# Designing a nanobody against COA1: the predicted interface, residue by residue

The target is COA1 from *Bugula neritina*; the sequence used here may be one domain of it.

Target, COA1: MYQSFKKLIAANAVWKFCAAGALVPLSAALYNEKVQVDLKKQPYYMDSMKLISGYPVLEEYLGKSYSIKRISRGASSNTRIGKEFASLDIPVQGPKDRGVIHIQASRHLNGWVVDQMDIKLRNAQKEWTFYRNQKLGDE

Starting nanobody, numbered sequentially along the chain: EVQLVESGGGLVQPGGSLRLSCVGSGRSLSYLQMGWYRQAPGQEPEFLARIYPNGGTEYADSVKGRFTISRDLAKSTVYLQMDYLKPEDTAVYYCNAEDPLYGTEAWGQGTQVTVSS

Folding the sequences together gives this model.
Amino acid sequence: MYQSFKKLIAANAVWKFCAAGALVPLSAALYNEKVQVDLKKQPYYMDSMKLISGYPVLEEYLGKSYSIKRISRGASSNTRIGKEFASLDIPVQGPKDRGVIHIQASRHLNGWVVDQMDIKLRNAQKEWTFYRNQKLGDE
Amino acid sequence: EVQLVESGGGLVQPGGSLRLSCVGSGRSLSYLQMGWYRQAPGQEPEFLARIYPNGGTEYADSVKGRFTISRDLAKSTVYLQMDYLKPEDTAVYYCNAEDPLYGTEAWGQGTQVTVSS
Repeated sequence: MYQSFKKLIAANAVWKFCAAGALVPLSAALYNEKVQVDLKKQPYYMDSMKLISGYPVLEEYLGKSYSIKRISRGASSNTRIGKEFASLDIPVQGPKDRGVIHIQASRHLNGWVVDQMDIKLRNAQKEWTFYRNQKLGDE
Repeated sequence: EVQLVESGGGLVQPGGSLRLSCVGSGRSLSYLQMGWYRQAPGQEPEFLARIYPNGGTEYADSVKGRFTISRDLAKSTVYLQMDYLKPEDTAVYYCNAEDPLYGTEAWGQGTQVTVSS
């Protein structure tokens, strides 16, 4: 779906229907929103959000009622999406601190698996692992 | 501050099993990175196993398949199940806890494991 939608947006037909020169920034905004929606439908994103919501350690780090922000996608982020491996940088912010959750997932015969989640708090020098998948069975 | 007390060491015959316990106090184990290390006389300390705040585990290659780390959060206890013990497993075994949020680290006093006929 992501590749097909990218192809469609790049097609001249969309540009021809948008005729006005000011519509290029709108098309880029719609594309970026589509990518966010598509990524948030992925099993590794949905599984990660479920795991995070059921794990109270993050409230200790960030404070009560912390928020999960849009997936970081810029060149400076570690977000990379491949056929068999995915990593996501997800900013988080709460009353006590802010940080980035780094999610690593891999594709297996039975689907995607979340392998590891780390958090880097604004004031910390390094990332800290708070989730590691016991099923990794690297053997 | 986190305080750790190991127990369960002793003398065991080759091929036998032993279960070490590490009781933690001062902070819930669900916030901590905990693990087991050992040191034989004249040897460098050796990492054996680690359990992460979510319960995920990691093992050194030397003990994978023979040793199992686990925890009981209600009892504030981390375990090391050691199976198919060999004379080379003879060492003092140490429990370790690390709080990634505060950067603090705690060690137990160690428990002796001796594998011999």

The structures and the binding verdicts here are all computed, not measured, so whether any of these designs really binds is unknown.

## Y31 in CDR1 and P53 in CDR2

The first variant is Y31D, in the nanobody's CDR1. It is strongly disfavored by the calculation, and the starting design stays the best so far. Y31 lies against V57 and E60 of the target. With aspartate there, the model no longer settles on a reliable pose. A likely reason is that a small, charged side chain replaces a large, mostly nonpolar one, and its negative charge sits near the target's E60, which is also negative.

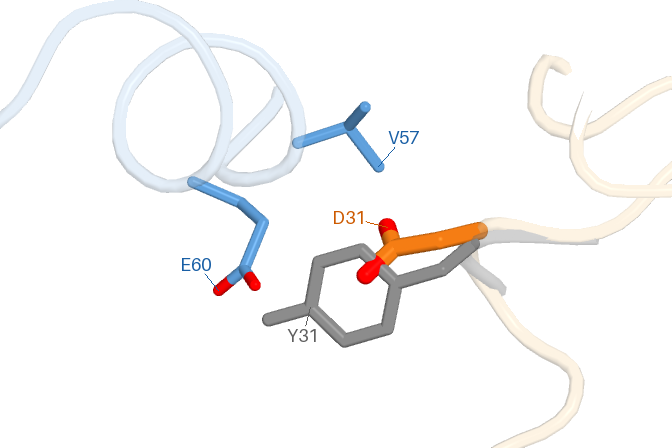
Close-up of Y31D laid onto the earlier design's pose, with the old side chain in gray, the new one in orange and the target's V57 and E60 in blue. Only one of the repeated predictions is pictured each time, with dashes for its possible hydrogen bonds; some don't hold up in repeat predictions, and the text doesn't count them.

The next variant, P53V + T57D, changes two CDR2 positions. It is predicted to bind far worse, so the starting design is kept. P53 rests against the target's Y55 and F130, and its backbone hydrogen-bonds to Y55. T57 makes only slight contact with R132 and Q134. No dependable pose survives the double change. The contacts don't say which mutation does the harm, and an aspartate near the positive R132 isn't an obvious problem on charge alone.

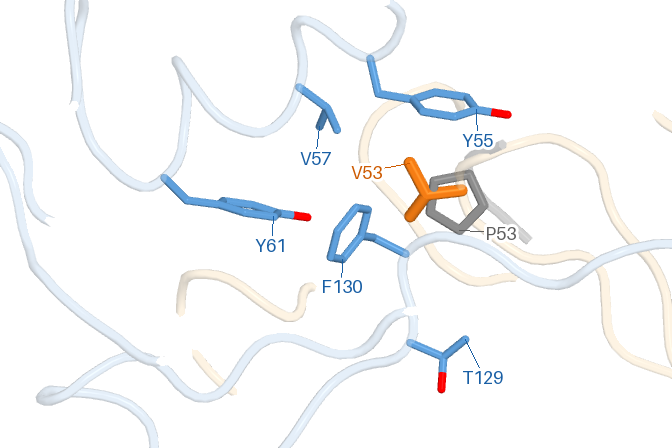
Close-up of P53V, with target residues including Y55, V57 and F130.

## Y52 in CDR2, with D99 and E98 in CDR3

Y52F + D99V pairs a CDR2 mutation with a CDR3 one. The calculation sees practically no change, and the best design so far stays in place. F52 keeps the tyrosine's contacts with T129 and R132 of the target, which suggests that the ring matters more than the hydroxyl. D99 has no steady partner on the target, while V99 meets Y61. Elsewhere, P53 gains contact with W128 and the binder's E58 forms a salt bridge with R132, but L101 loses its contact with E60.

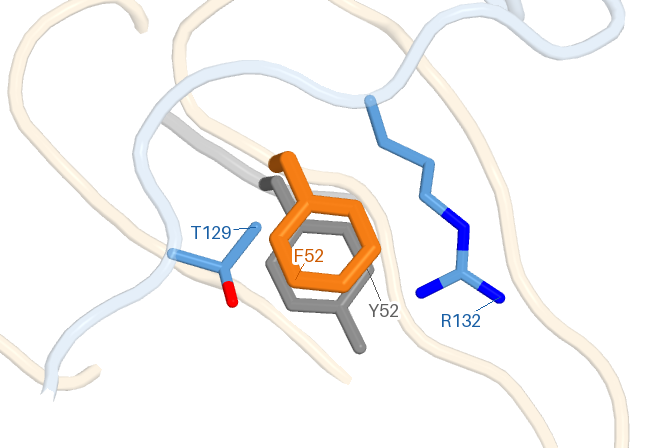
Close-up of Y52F beside the target's T129 and R132.

E98Y, also in CDR3, is expected to hurt binding badly, and the best design so far is unchanged. E98 lies against the target's W128. One might hope for tyrosine to stack on that tryptophan, but the prediction loses any trustworthy pose. Tyrosine is bulkier than glutamate and lacks its negative charge. Either difference could be behind the result, and this variant can't separate them.

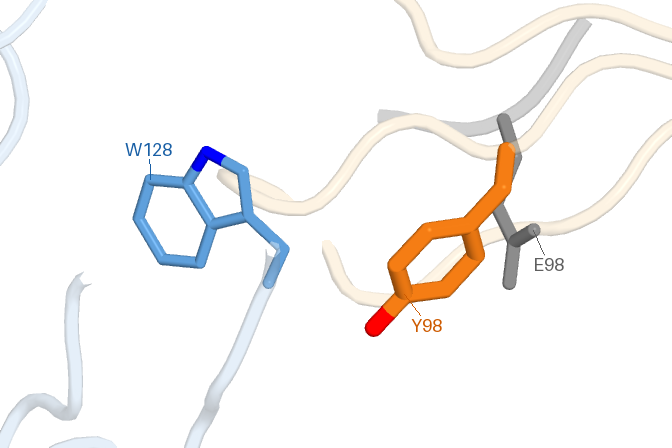
Close-up of E98Y beside the target's W128.

## Back to position 31, with its CDR2 and CDR3 neighbors

Y31R + P53L is predicted to bind worse, though the drop is less severe than with Y31D. It is not carried forward. Arginine has the opposite charge to the target's E60, yet neither new side chain is placed with any confidence. Perhaps a charge at position 31 doesn't make up for losing the nonpolar contact with V57. P53L changes at the same time, however, so the blame can't be assigned.

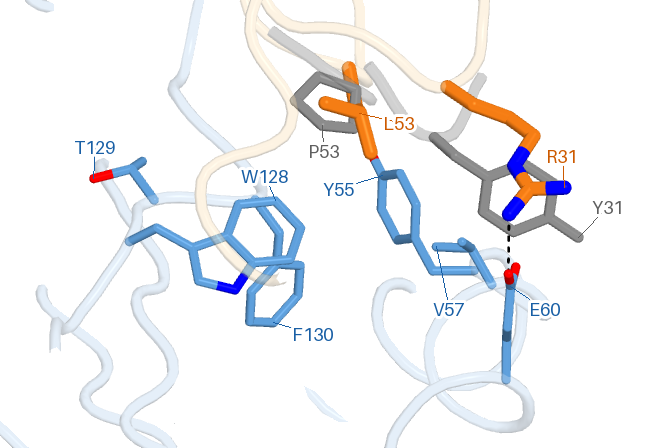
Close-up of Y31R and P53L, with target residues including Y55, V57, E60 and F130.

D99V on its own leaves predicted binding about where it was, and the best design so far stands. V99 finds no steady contact with the target here, just as D99 had none. The neighbors trade contacts: P53 reaches W128 and E58 reaches R132, while E98 gives up W128 and L101 gives up E60. Those exchanges may roughly cancel.

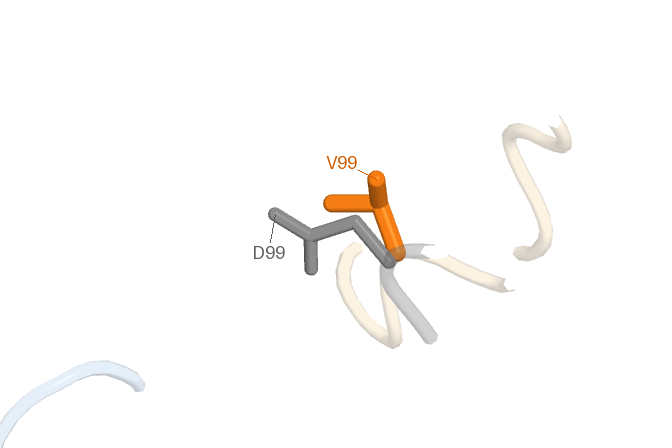
Close-up of D99V, where no target residue is close enough to be drawn.

Y31D + Y52F is heavily disfavored by the calculation and is dropped. Neither residue has a reliable position in the model. Y31D has already failed badly alone, whereas Y52F was part of a variant that came out level. Suspicion therefore falls on the aspartate, again a small negative group near the target's V57 and E60.

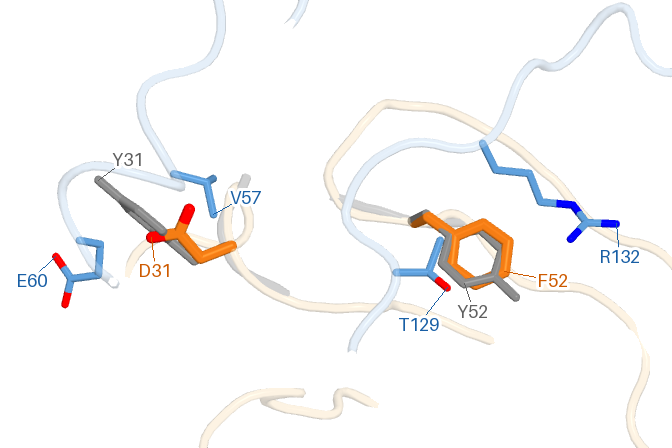
Close-up of Y31D and Y52F laid onto the earlier design's pose, with the target's V57, E60, T129 and R132.

With Y31M, predicted binding holds steady, so the best design so far doesn't change. Methionine keeps the tyrosine's contacts with V57 and E60. That fits the idea that this spot wants a sizable, uncharged side chain rather than an aromatic ring in particular. One contact does go: the salt bridge between the binder's R27 and the target's E60.

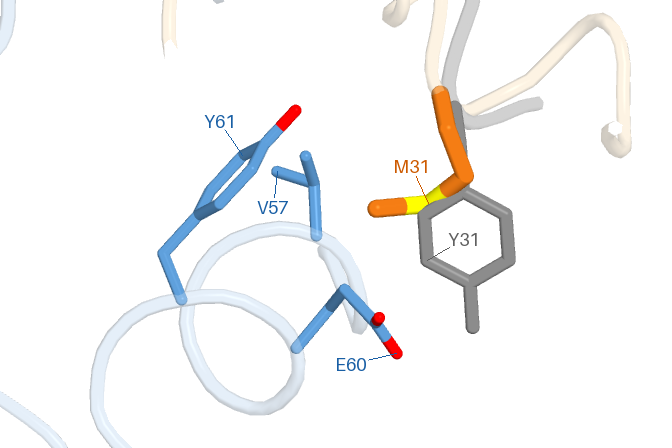
Close-up of Y31M with the target's V57, E60 and Y61.

Y52W + L101T is predicted to bind far worse and is set aside. In the best design so far, Y52 meets T129 and R132 of the target, and L101 in CDR3 lies against E60 and Y61. Both contacts become uncertain. Tryptophan is larger than tyrosine, and threonine is smaller and more polar than leucine. Either change could hurt, and the pair doesn't show which one does.

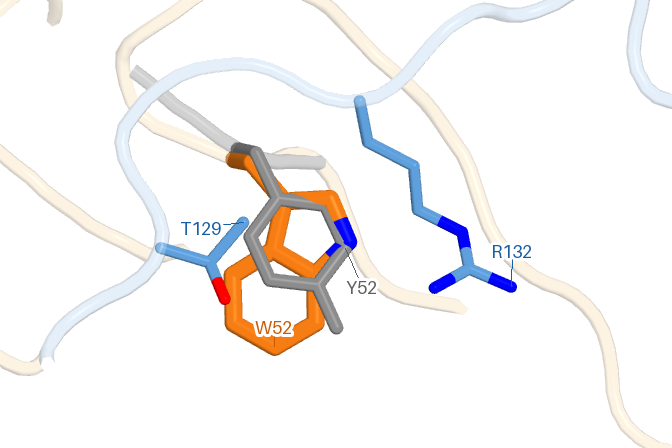
Close-up of Y52W laid onto the earlier design's pose, with the target's T129 and R132.

Y31M + D99V joins two mutations that each made no real difference alone. Together they are predicted to boost binding, and this variant becomes the best design so far. M31 still touches V57, and V99 now makes light contact with Y61. R27 hydrogen-bonds to Y61, P53 reaches W128, and the backbones of T57 and the target's K135 pair up. In exchange, E98 loses W128 and L101 loses E60. The benefit belongs to the combination, and the contacts only partly account for it.

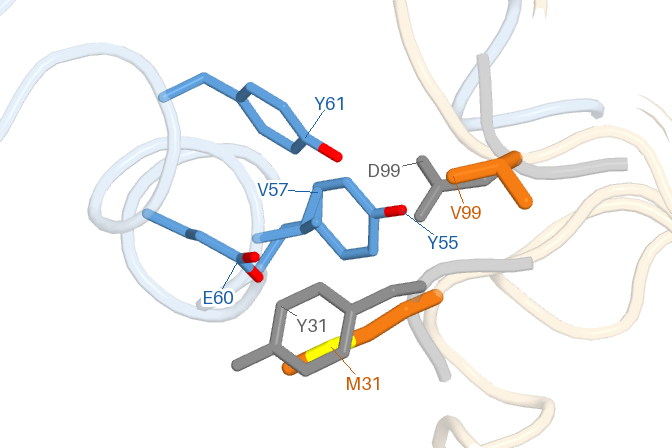
Close-up of Y31M and D99V with the target's Y55, V57, E60 and Y61.

## The CDR2 turn and its surroundings

G55V + G56I puts bulk on two neighboring glycines. The calculation disfavors it strongly, and the Y31M + D99V design remains the best so far. G55 pairs backbone to backbone with G137 of the target, while G56 has light contacts from R132 to L136. After the change, neither residue can be placed reliably. Glycine has no side chain, so valine and isoleucine probably crowd a tight fit, though the two positions aren't tested separately.

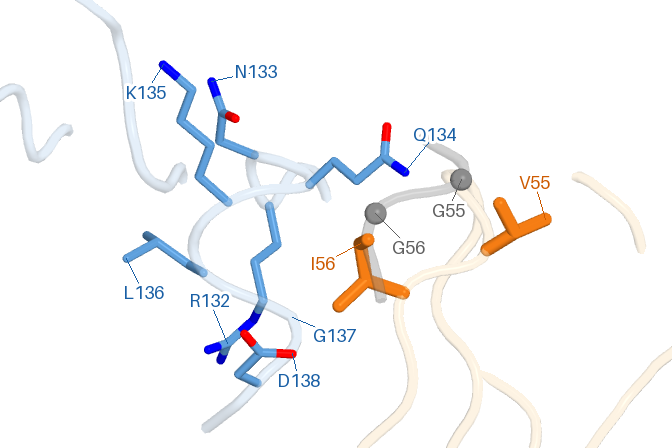
Close-up of G55V and G56I, with target residues including R132, Q134, K135 and G137.

N54F + P100A, one mutation in CDR2 and one in CDR3, is expected to hurt binding severely and isn't kept. N54 does several jobs: its backbone pairs with that of F130, its side chain hydrogen-bonds to the backbone of R132, and it lies against Y131. Phenylalanine's side chain can't make that hydrogen bond, which may be part of the problem. P100 touches Y61 and W128, and its change to alanine could also contribute.

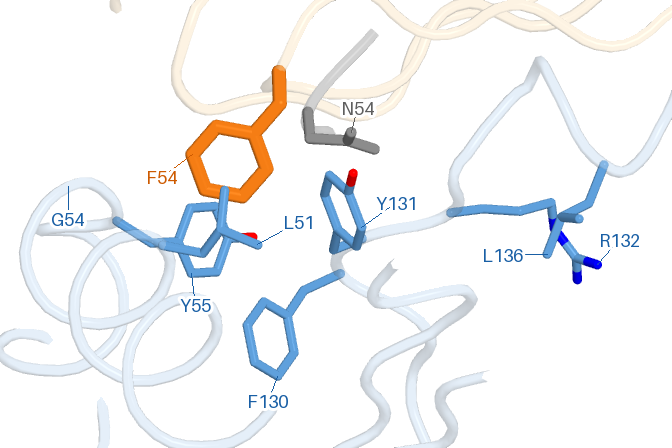
Close-up of N54F, with target residues including Y55, F130, Y131 and R132.

Y52F, now by itself, barely moves the prediction, and the best design so far stays. F52 again holds T129 and R132. The binder's Q33 does lose its side-chain hydrogen bond to the backbone of T129, with no clear penalty overall. As before, the hydroxyl of Y52 looks dispensable.

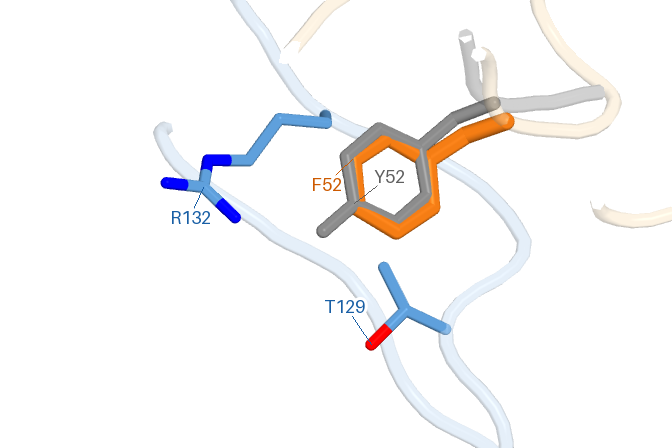
Close-up of Y52F in the newer design, beside the target's T129 and R132.

I51F + Y102K is predicted to diminish binding greatly, so it goes no further. I51, in CDR2, touches G137 of the target, and F51 finds no steady partner. In CDR3, Y102 has no lasting contact, while K102 lies against Y61. The whole pose shifts, costing R19's salt bridge with E139 and the hydrogen bonds from R27 to Y61 and from Q33 to T129. G55 and L101 pick up new contacts with Q134 and I119, evidently too little to compensate. Which mutation causes the shift remains open.

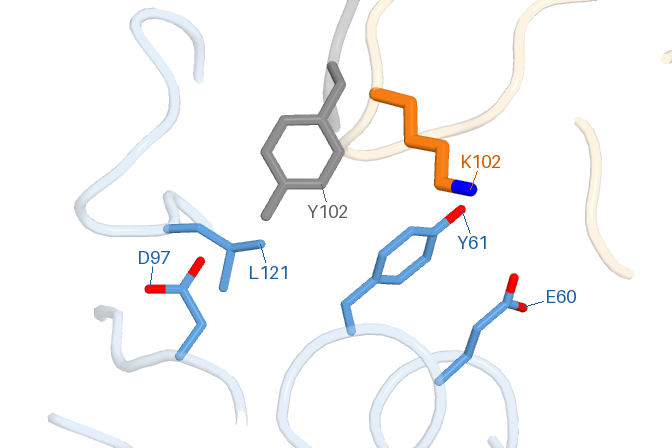
Close-up of Y102K with the target's E60, Y61, D97 and L121.

## Position 100 in CDR3, and M34 behind the surface

M34V + P100A is favored by the calculation and becomes the best design so far. Residue 34, in CDR1, has no steady contact with the target before or after. A100 keeps the proline's contacts with Y61 and W128 and adds a backbone hydrogen bond to Y61. That bond might help, but M34V changes too, so neither mutation can claim the gain yet.

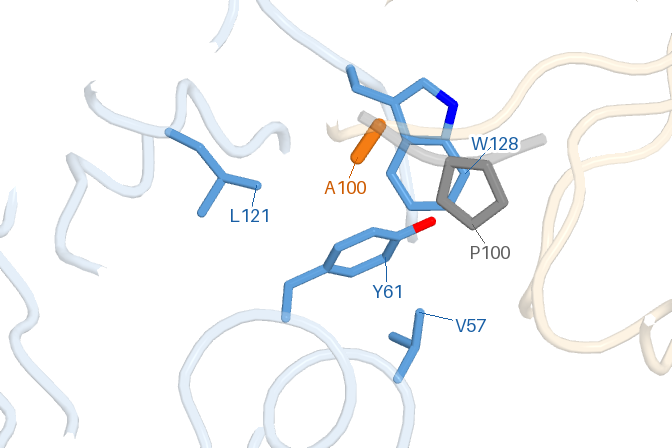
Close-up of P100A with the target's V57, Y61, L121 and W128.

A100F is expected to hurt a great deal, and the best design so far is retained. Phenylalanine touches more of the target than alanine does, meeting Y61, I119, L121 and W128. Yet the backbone hydrogen bond to Y61 disappears, N54 loses Y55, and T57 loses its backbone pairing with K135. The large ring may be too big for this spot and disturb the CDR2 contacts, so more contact here doesn't mean better predicted binding.

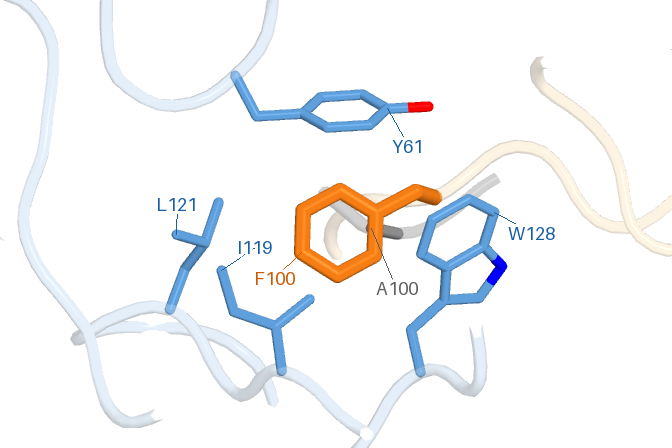
Close-up of A100F with the target's Y61, I119, L121 and W128.

A100P restores the original proline while keeping M34V. It is predicted to bind better, and it replaces the best design so far. P100 touches Y61, L121 and W128. The alanine's backbone hydrogen bond to Y61 is gone, but M31's backbone now makes one to the same residue, R27 also lies against Y61, and P53 meets V57. L101 loses Y61. Proline's compact, nonpolar side chain seems to suit this greasy patch.

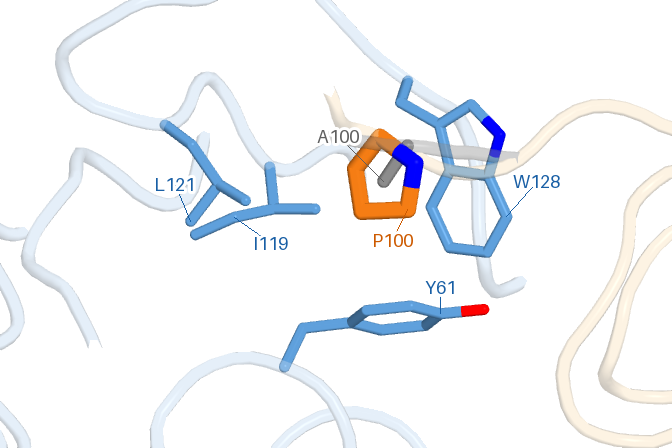
Close-up of A100P with the target's Y61, I119, L121 and W128.

## What this target wants from a binder

The overall best is this A100P variant, which differs from the starting design by Y31M + M34V + D99V. It is predicted to bind far better than the start.

Best design: EVQLVESGGGLVQPGGSLRLSCVGSGRSLSMLQVGWYRQAPGQEPEFLARIYPNGGTEYADSVKGRFTISRDLAKSTVYLQMDYLKPEDTAVYYCNAEVPLYGTEAWGQGTQVTVSS

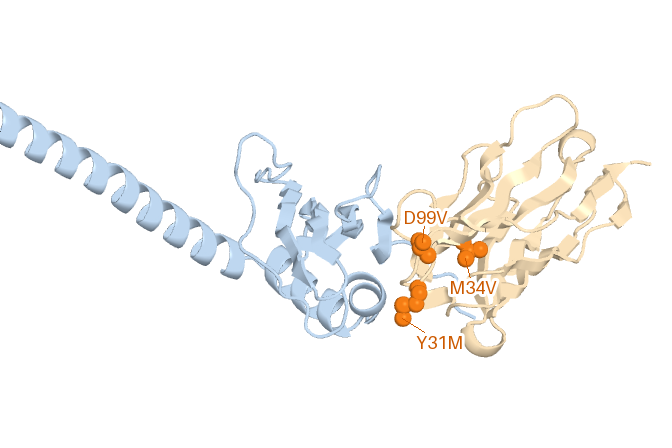
The whole complex, with the target in pale blue, the binder in pale orange and the side chains that differ from the start as orange spheres.

At position 31, beside V57 and E60, the predictions favor a sizable, uncharged side chain. Tyrosine and methionine both serve, aspartate fails, and arginine fares poorly in a pair. Methionine shows a gain only alongside D99V.

At position 100, against Y61, L121 and W128, they favor compact and nonpolar: proline over alanine, with phenylalanine far behind. Since proline beats alanine once M34V is present, the earlier gain from M34V + P100A probably came from M34V, by a route the contacts don't reveal.

In CDR2, an aromatic ring at 52 suits T129 and R132, with or without the hydroxyl. Keeping N54, G55 and G56 looks wise, because they sit along a strand and loop where backbone pairing matters. P53, I51 and L101 also look worth keeping, though each was changed only together with another residue.

Charge matters at the edges. In the best design, E98 is modelled in a salt bridge with K126, R27 with E60, R19 with E139 and R71 with D138. The predictions favor keeping E98 over tyrosine; the arginines weren't tested. D72 lies close to the target's E139, a pairing of like charges that could be worth relieving.

What to avoid, on these predictions, is a negative charge facing E60, bulk on the CDR2 glycines, and a large ring at position 100.